# Fitting an antibody to an acidic site on barrier-to-autointegration factor 1

This site on barrier-to-autointegration factor 1 mixes acidic and hydrophobic side chains on its helices, alongside loops that include the N-terminus. A binder must cover the oily surfaces without stripping water from carboxylates that find no other partner.

Target sequence: MSGMSEKFKNFVAESMGDKDATELPGIGSMLAERLTEAGFEKAYHVLGQFLVFGKDEDLFVMWLTESFQASFGQALDCYDCLYRWCDLFL

Starting antibody Fv: VH: QITLKESGPTLVKPTQTLTLTCTVSGFDLTLYVVNWIRQPPGKALEWLGVILRRGSARYNAAFMSRLTITKDNSKNQVVLTMNNMDPVDTATYYCARTYLGDDDLKFDYWGQGTLVTVSS VL: DIQMTQSPSSLSASVGDRVTITCKASQDVSHYLAWYQQKPGKAPKLLIYDATKLATGVPDRFSGSGYGTDFTFTISSLQPEDIATYFCQQNESTPFTFGQGTKLEIK

A model of the two together, with the target as the first chain:
Amino acid sequence: MSGMSEKFKNFVAESMGDKDATELPGIGSMLAERLTEAGFEKAYHVLGQFLVFGKDEDLFVMWLTESFQASFGQALDCYDCLYRWCDLFL
Amino acid sequence: QITLKESGPTLVKPTQTLTLTCTVSGFDLTLYVVNWIRQPPGKALEWLGVILRRGSARYNAAFMSRLTITKDNSKNQVVLTMNNMDPVDTATYYCARTYLGDDDLKFDYWGQGTLVTVSS
Amino acid sequence: DIQMTQSPSSLSASVGDRVTITCKASQDVSHYLAWYQQKPGKAPKLLIYDATKLATGVPDRFSGSGYGTDFTFTISSLQPEDIATYFCQQNESTPFTFGQGTKLEIK
């Protein structure tokens, strides 16, 4: 997969466990702080919302960008990782 | 070698529907996003919209009532459809690839552009 | 929508001169800013992305700086082949928006 970062590869290589949201591609410390304030401190919290949207790309991207001030690129990186993780593990 | 090429050039009459096809080579449409951008003569570039890796599209609100972007991954094609064309829509239309990864976002490859003229 | 305002709109300089172009965003775009070169009849060419990073194959006389709302593009020593129009573009959020451009001419 072209454009796949080391962070992406590490995340999709194993089950999600109790990983922090910062371990998701596109989620840096600033975005993670905003997510934590809303109750999304763990990667599985973000996965939960991704699944509530039915894996819809536009809804998930809009949620991260409009609710948490993620950049367009940050939201897409996170989406792509969660989509791939679900394909491999669910 | 990465390439994008817009169909055309195209002459349309006011009120007609524009259809442009961007044919890509050297990369996989399931791994990259592709944008449509236009440039009216002598004016700034205007972003029209993007087709995402999973096939959903996002549009500039100024155009979204008459704009559709689709793709066929197996044919390496991204298609722009714009209804109800007007002379003010005369512009050079470009498709451009977006590389995304590791907090980078860049429009790294552009098509040569295609002139669309809207006149009676 | 985030408005991008470029300055100056046109510029004339001699070969070897240092050229500086500025771009101002109407709201914070962090580092999500690109600079393009466009020659007449050609597609834009990416020069700088993420405000400061040089695109592949671009000569190092081109550089970018800034963060947030105020950005600067610099050509350290102008060459004859640098005659073109230069644009900034934010890619923090959709719709992606472009500056009006700066037309650069050689004296």

All structures and outcomes here are computed rather than measured, and real binding may differ. Binder residues carry H: (heavy chain) or L: (light chain), target residues have no prefix, and numbering is sequential along each chain. Each variant is built on and compared with the baseline, the best design so far.

## Variant 1

H:R54Q with H:R58F is a probable large impairment. In the baseline's CDR-H2, H:R54 lies against E57, Y79 and Y83 and hydrogen-bonds to Y83, while H:R58 forms a salt bridge with D58 and touches F72. The variant cannot be placed reliably. Removing two positive charges beside acidic residues may contribute, but neither mutation is isolated.

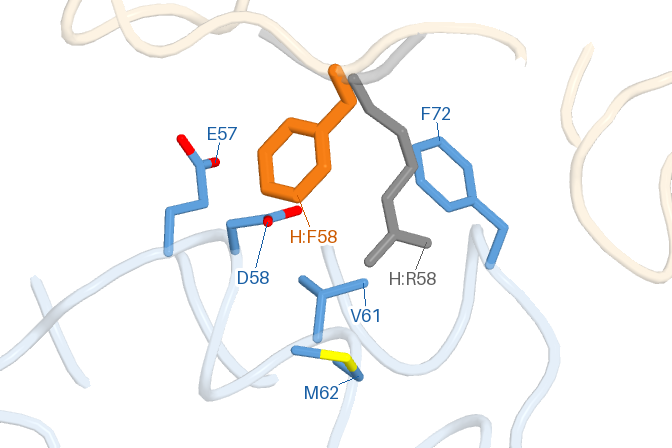
H:R58F laid onto the earlier pose near D58, V61 and F72, with the old side chain gray, the new one orange and target residues blue. Only one of the repeated predictions is pictured each time, with dashes for its possible hydrogen bonds; the text goes by what most predictions agree on, which may be fewer bonds.

## Variant 2

In this model, H:L31F with H:D103Q appears to leave the antibody worse at binding. In CDR-H1, H:F31 loses the leucine's contact with M1. In CDR-H3, H:Q103 meets G26 and Q74 and makes a backbone hydrogen bond to D77, where aspartate only grazed the target. H:L105 gains F72, but H:Y99 leaves G3, so losses at the N-terminus may outweigh the gains.

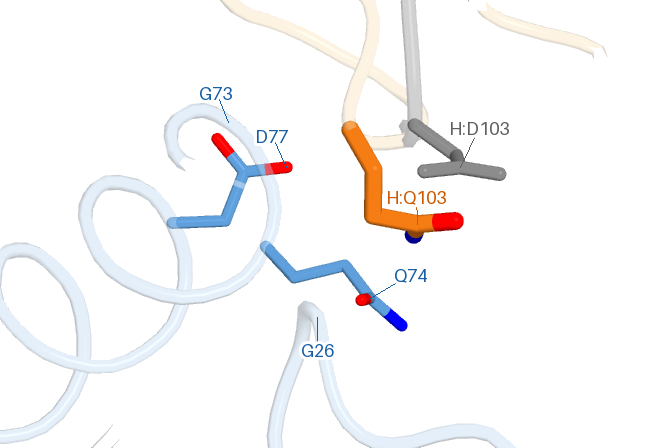
H:D103Q with target residues G26, Q74 and D77.

## Variant 3

The predicted effect of H:L100Y with H:L105R on binding is strongly detrimental. In the baseline's CDR-H3, H:L100 rests on L76 and H:L105 brushes F72 and G73. No dependable pose emerges for the variant. A long, charged arginine may fit poorly beside F72, though the pair cannot be separated here.

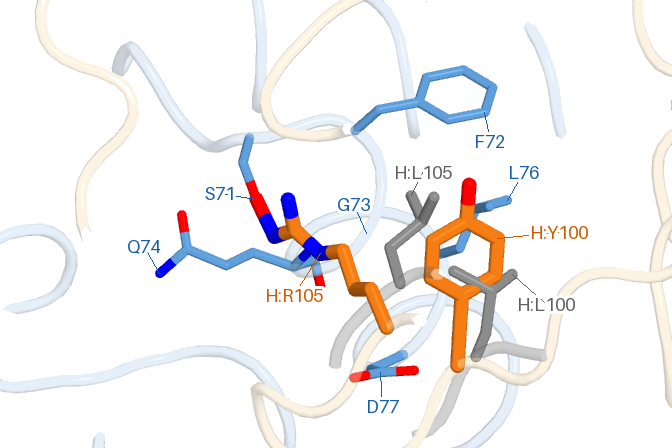
H:L100Y and H:L105R near F72, G73 and L76.

## Variant 4

Swapped into the baseline, H:V50A and L:S93P are expected to impair binding. Both original residues, in CDR-H2 and CDR-L3 respectively, lightly touch F72, and neither replacement holds a steady contact. Alanine may leave a gap, and proline may constrain its loop unfavorably.

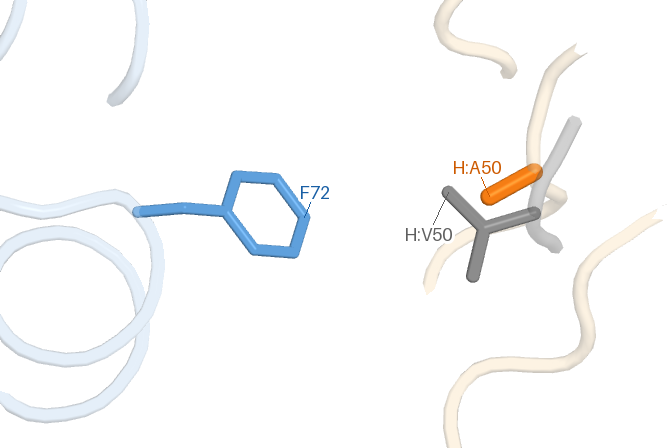
H:V50A beside target residue F72.

## Variant 5

H:R58F with L:Y32E is a probable impairment. H:F58 contacts D58, V61 and F72 but cannot keep the salt bridge. In CDR-L1, glutamate loses the tyrosine's packing and hydrogen bond with S71. Elsewhere, H:S56 bonds to D58 and more residues reach F72, but contacts with E57, G3 and L76 disappear. The extra hydrophobic packing apparently does not repay these losses.

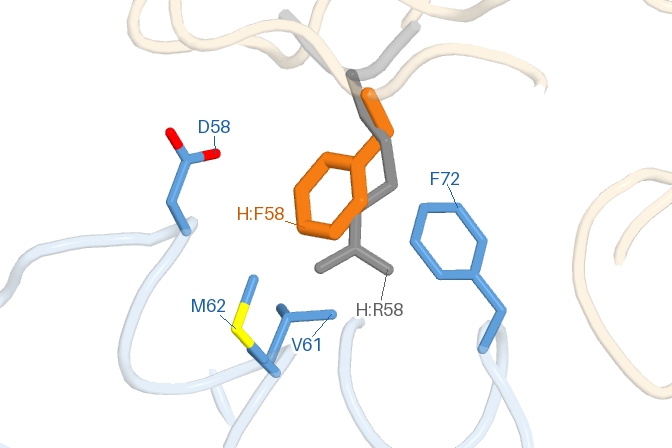
H:R58F among D58, V61, M62 and F72.

## Variant 6

In this model, H:L31V with H:S56Y appears to make binding far worse. H:L31 originally touches M1, and H:S56 in CDR-H2 skims E57 and D58. Tyrosine could crowd that acidic pair, but without a trustworthy pose this remains a guess.

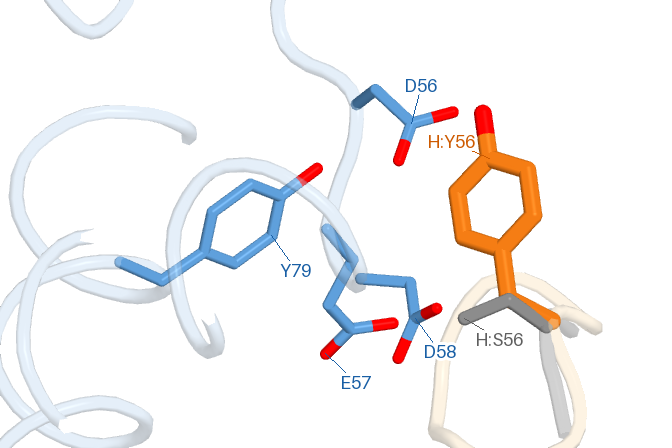
H:S56Y laid onto the earlier pose near E57, D58 and Y79.

## Variant 7

The computed effect of H:R54N with L:Y32S is strongly detrimental. The variant has no reliable placement. Both side chains become much shorter, so asparagine may fail to reach Y79 and Y83, and serine may fall short of S71.

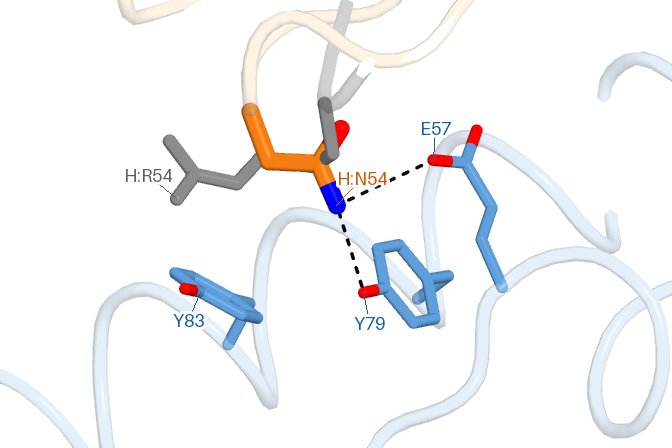
H:R54N with target residues E57, Y79 and Y83.

## Variant 8

Introduced together, H:L31D, H:R53T, L:Y32A and L:T94V are predicted to impair binding severely. The original residues contact M1, D80, S71 and F72 respectively. With changes spread across the site and no credible pose, the cause is unresolved. The starting design is still the baseline.

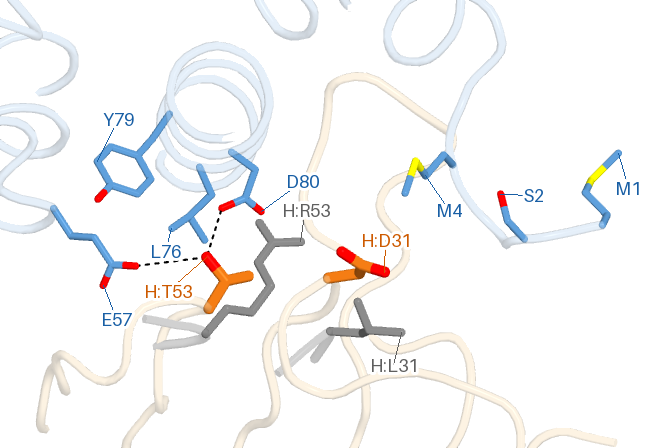
H:R53T and H:L31D near M1, S2, E57 and D80.

## Variant 9

H:Y32H with H:L100Y is a probable improvement and becomes the baseline. In CDR-H1, histidine gives up the tyrosine's hydrogen bond to S2 and only grazes it. H:Y100 keeps the L76 contact, adds a backbone hydrogen bond to S2, and both touches and hydrogen-bonds to D80.

Tyrosine plausibly suits this spot by offering a ring to the leucine and a hydroxyl to the carboxylate. It also appears in variant 3, which suggests that its partner mutation matters.

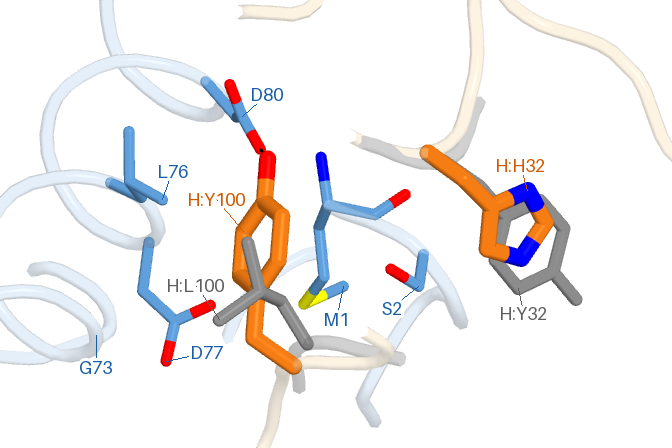
H:L100Y and H:Y32H near S2, L76 and D80.

## Variant 10

In this model, H:Y100R with L:Y32E appears to leave the antibody far worse at binding. The tyrosines serving L76, D80 and S71 are gone, and the pose becomes uncertain. Arginine looks attractive near D80, but any charge pairing seems insufficient to rescue this combination.

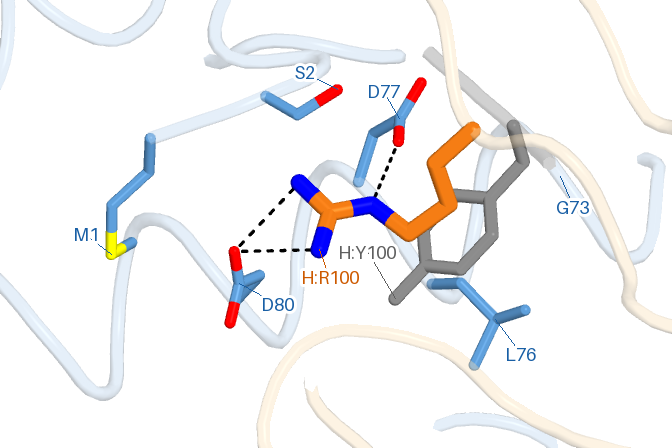
H:Y100R near L76, D77 and D80.

## Variant 11

The predicted effect of H:T98L with L:S93L is favorable, and both join the baseline. In CDR-H3, H:T98 only brushes S2, whereas H:L98 settles against F72. L:L93 reaches T65, where serine has no steady contact in the preceding baseline. H:R58 also regains F72. The leucines probably add nonpolar coverage without sacrificing a polar bond to the target.

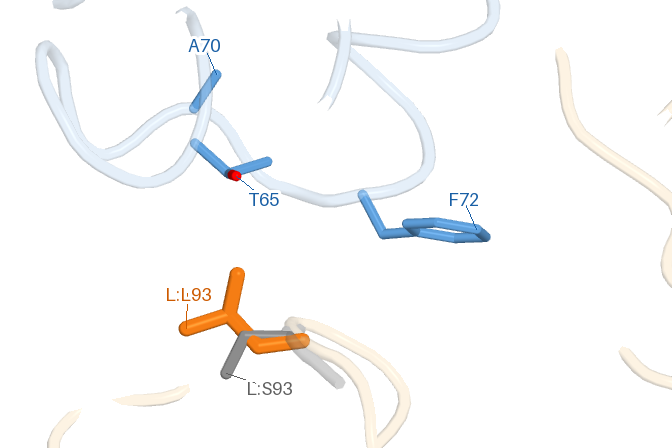
L:S93L near T65, A70 and F72.

## Variant 12

Swapped into the baseline, H:H32Y and H:R53G are expected to impair binding. Either ring at H:32 contacts S2. In CDR-H2, glycine preserves the backbone hydrogen bond to E57 but loses the arginine's packing and salt bridge with D80, the likelier source of the decline.

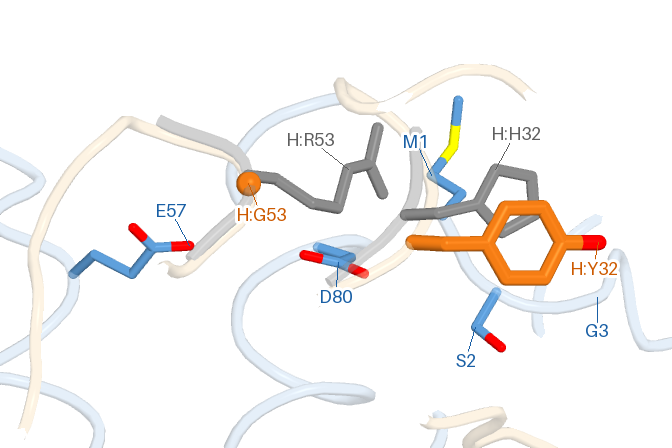
H:R53G and H:H32Y near S2, E57 and D80.

## Variant 13

Together, H:R54Q, H:A57T, H:L105V and L:E92L are a probable improvement, and all are carried forward. H:Q54 retains the arginine's contacts with E57, Y79 and Y83, hydrogen bonds included, so positive charge seems dispensable here despite variant 1. H:T57 newly grazes D58, and H:V105 brushes G73 as leucine does.

In CDR-L3, L:L92 keeps the S71 contact and the backbone hydrogen bond with F72, while shedding a charge that the acidic target may repel. Elsewhere, H:L52 gains F72, and H:G55 and H:S56 engage E57. No single mutation can take the credit.

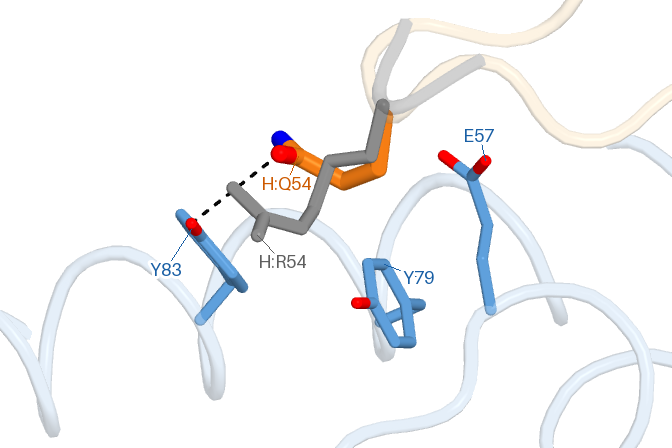
H:R54Q with target residues E57, Y79 and Y83.

## Variant 14

In this model, H:L31D with H:Y99F appears to leave binding about the same, so the baseline stays. H:D31 still touches M1 and adds a backbone hydrogen bond with S2. H:F99 keeps G3 without the hydroxyl, while H:Y100 loses G73. These small changes may cancel.

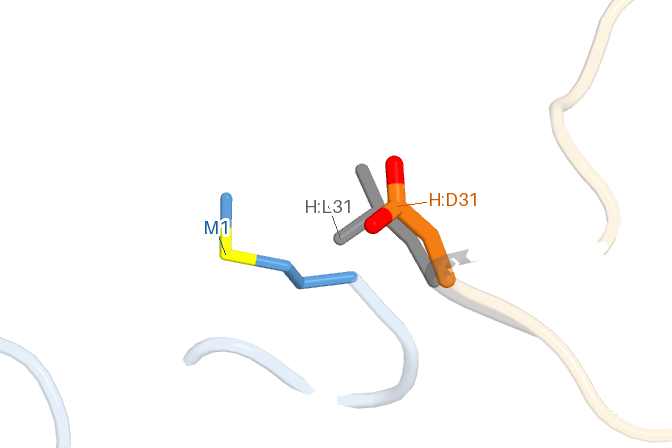
H:L31D beside target residue M1.

## Variant 15

The computed effect of H:L31G, H:Q54R, H:Y100L and L:L92Y is strongly detrimental. The pose shifts, H:G31 loses M1, and H:R54 retains only packing with Y83. H:L100 keeps G73 but loses L76, D77 and D80, while L:Y92 spreads onto Q69 and A70. H:R53 leaves D80 and E57 to pair with D77, and H:R58 pairs with E57. New salt bridges apparently cannot replace the earlier fit.

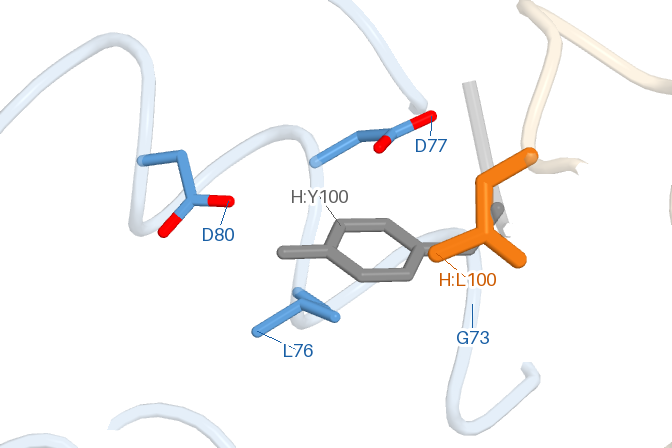
H:Y100L near G73, L76, D77 and D80.

## What this target wants

The best design is variant 13, predicted to bind far better than the start. It carries H:Y32H, H:R54Q, H:A57T, H:T98L, H:L100Y, H:L105V, L:E92L and L:S93L.

Final sequence: VH: QITLKESGPTLVKPTQTLTLTCTVSGFDLTLHVVNWIRQPPGKALEWLGVILRQGSTRYNAAFMSRLTITKDNSKNQVVLTMNNMDPVDTATYYCARLYYGDDDVKFDYWGQGTLVTVSS VL: DIQMTQSPSSLSASVGDRVTITCKASQDVSHYLAWYQQKPGKAPKLLIYDATKLATGVPDRFSGSGYGTDFTFTISSLQPEDIATYFCQQNLLTPFTFGQGTKLEIK

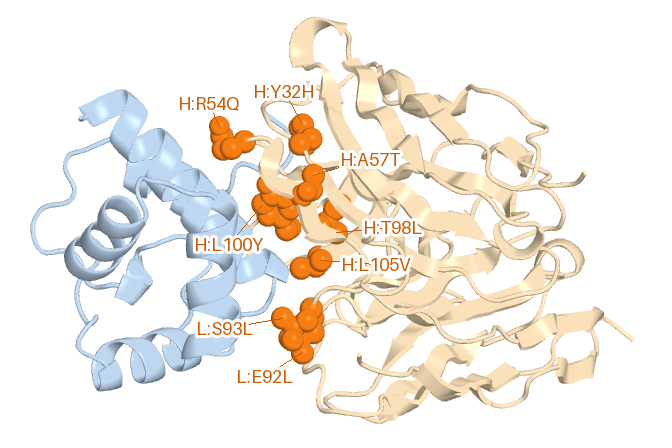
The final complex, with the target pale blue, the binder pale orange and side chains that differ from the start as orange spheres.

The predictions favor a largely nonpolar enclosure for F72, formed by H:L52, H:L98, L:T94 and L:F96, with leucines at L:92 and L:93 covering S71 and T65. They also favor specific partners for the acids: H:R53 and H:Y100 for D80, H:R58 for D58, and the CDR-H2 backbone for E57. H:54 appears to need a polar side chain long enough to bond with Y83, and L:32 a tyrosine against S71.

Changes to avoid, on these predictions, include removing either salt-bridging arginine, replacing L:Y32 or H:Y100, adding bulk at H:56 and placing arginine at H:105. Each was tried only alongside other mutations, so these cautions remain inferences.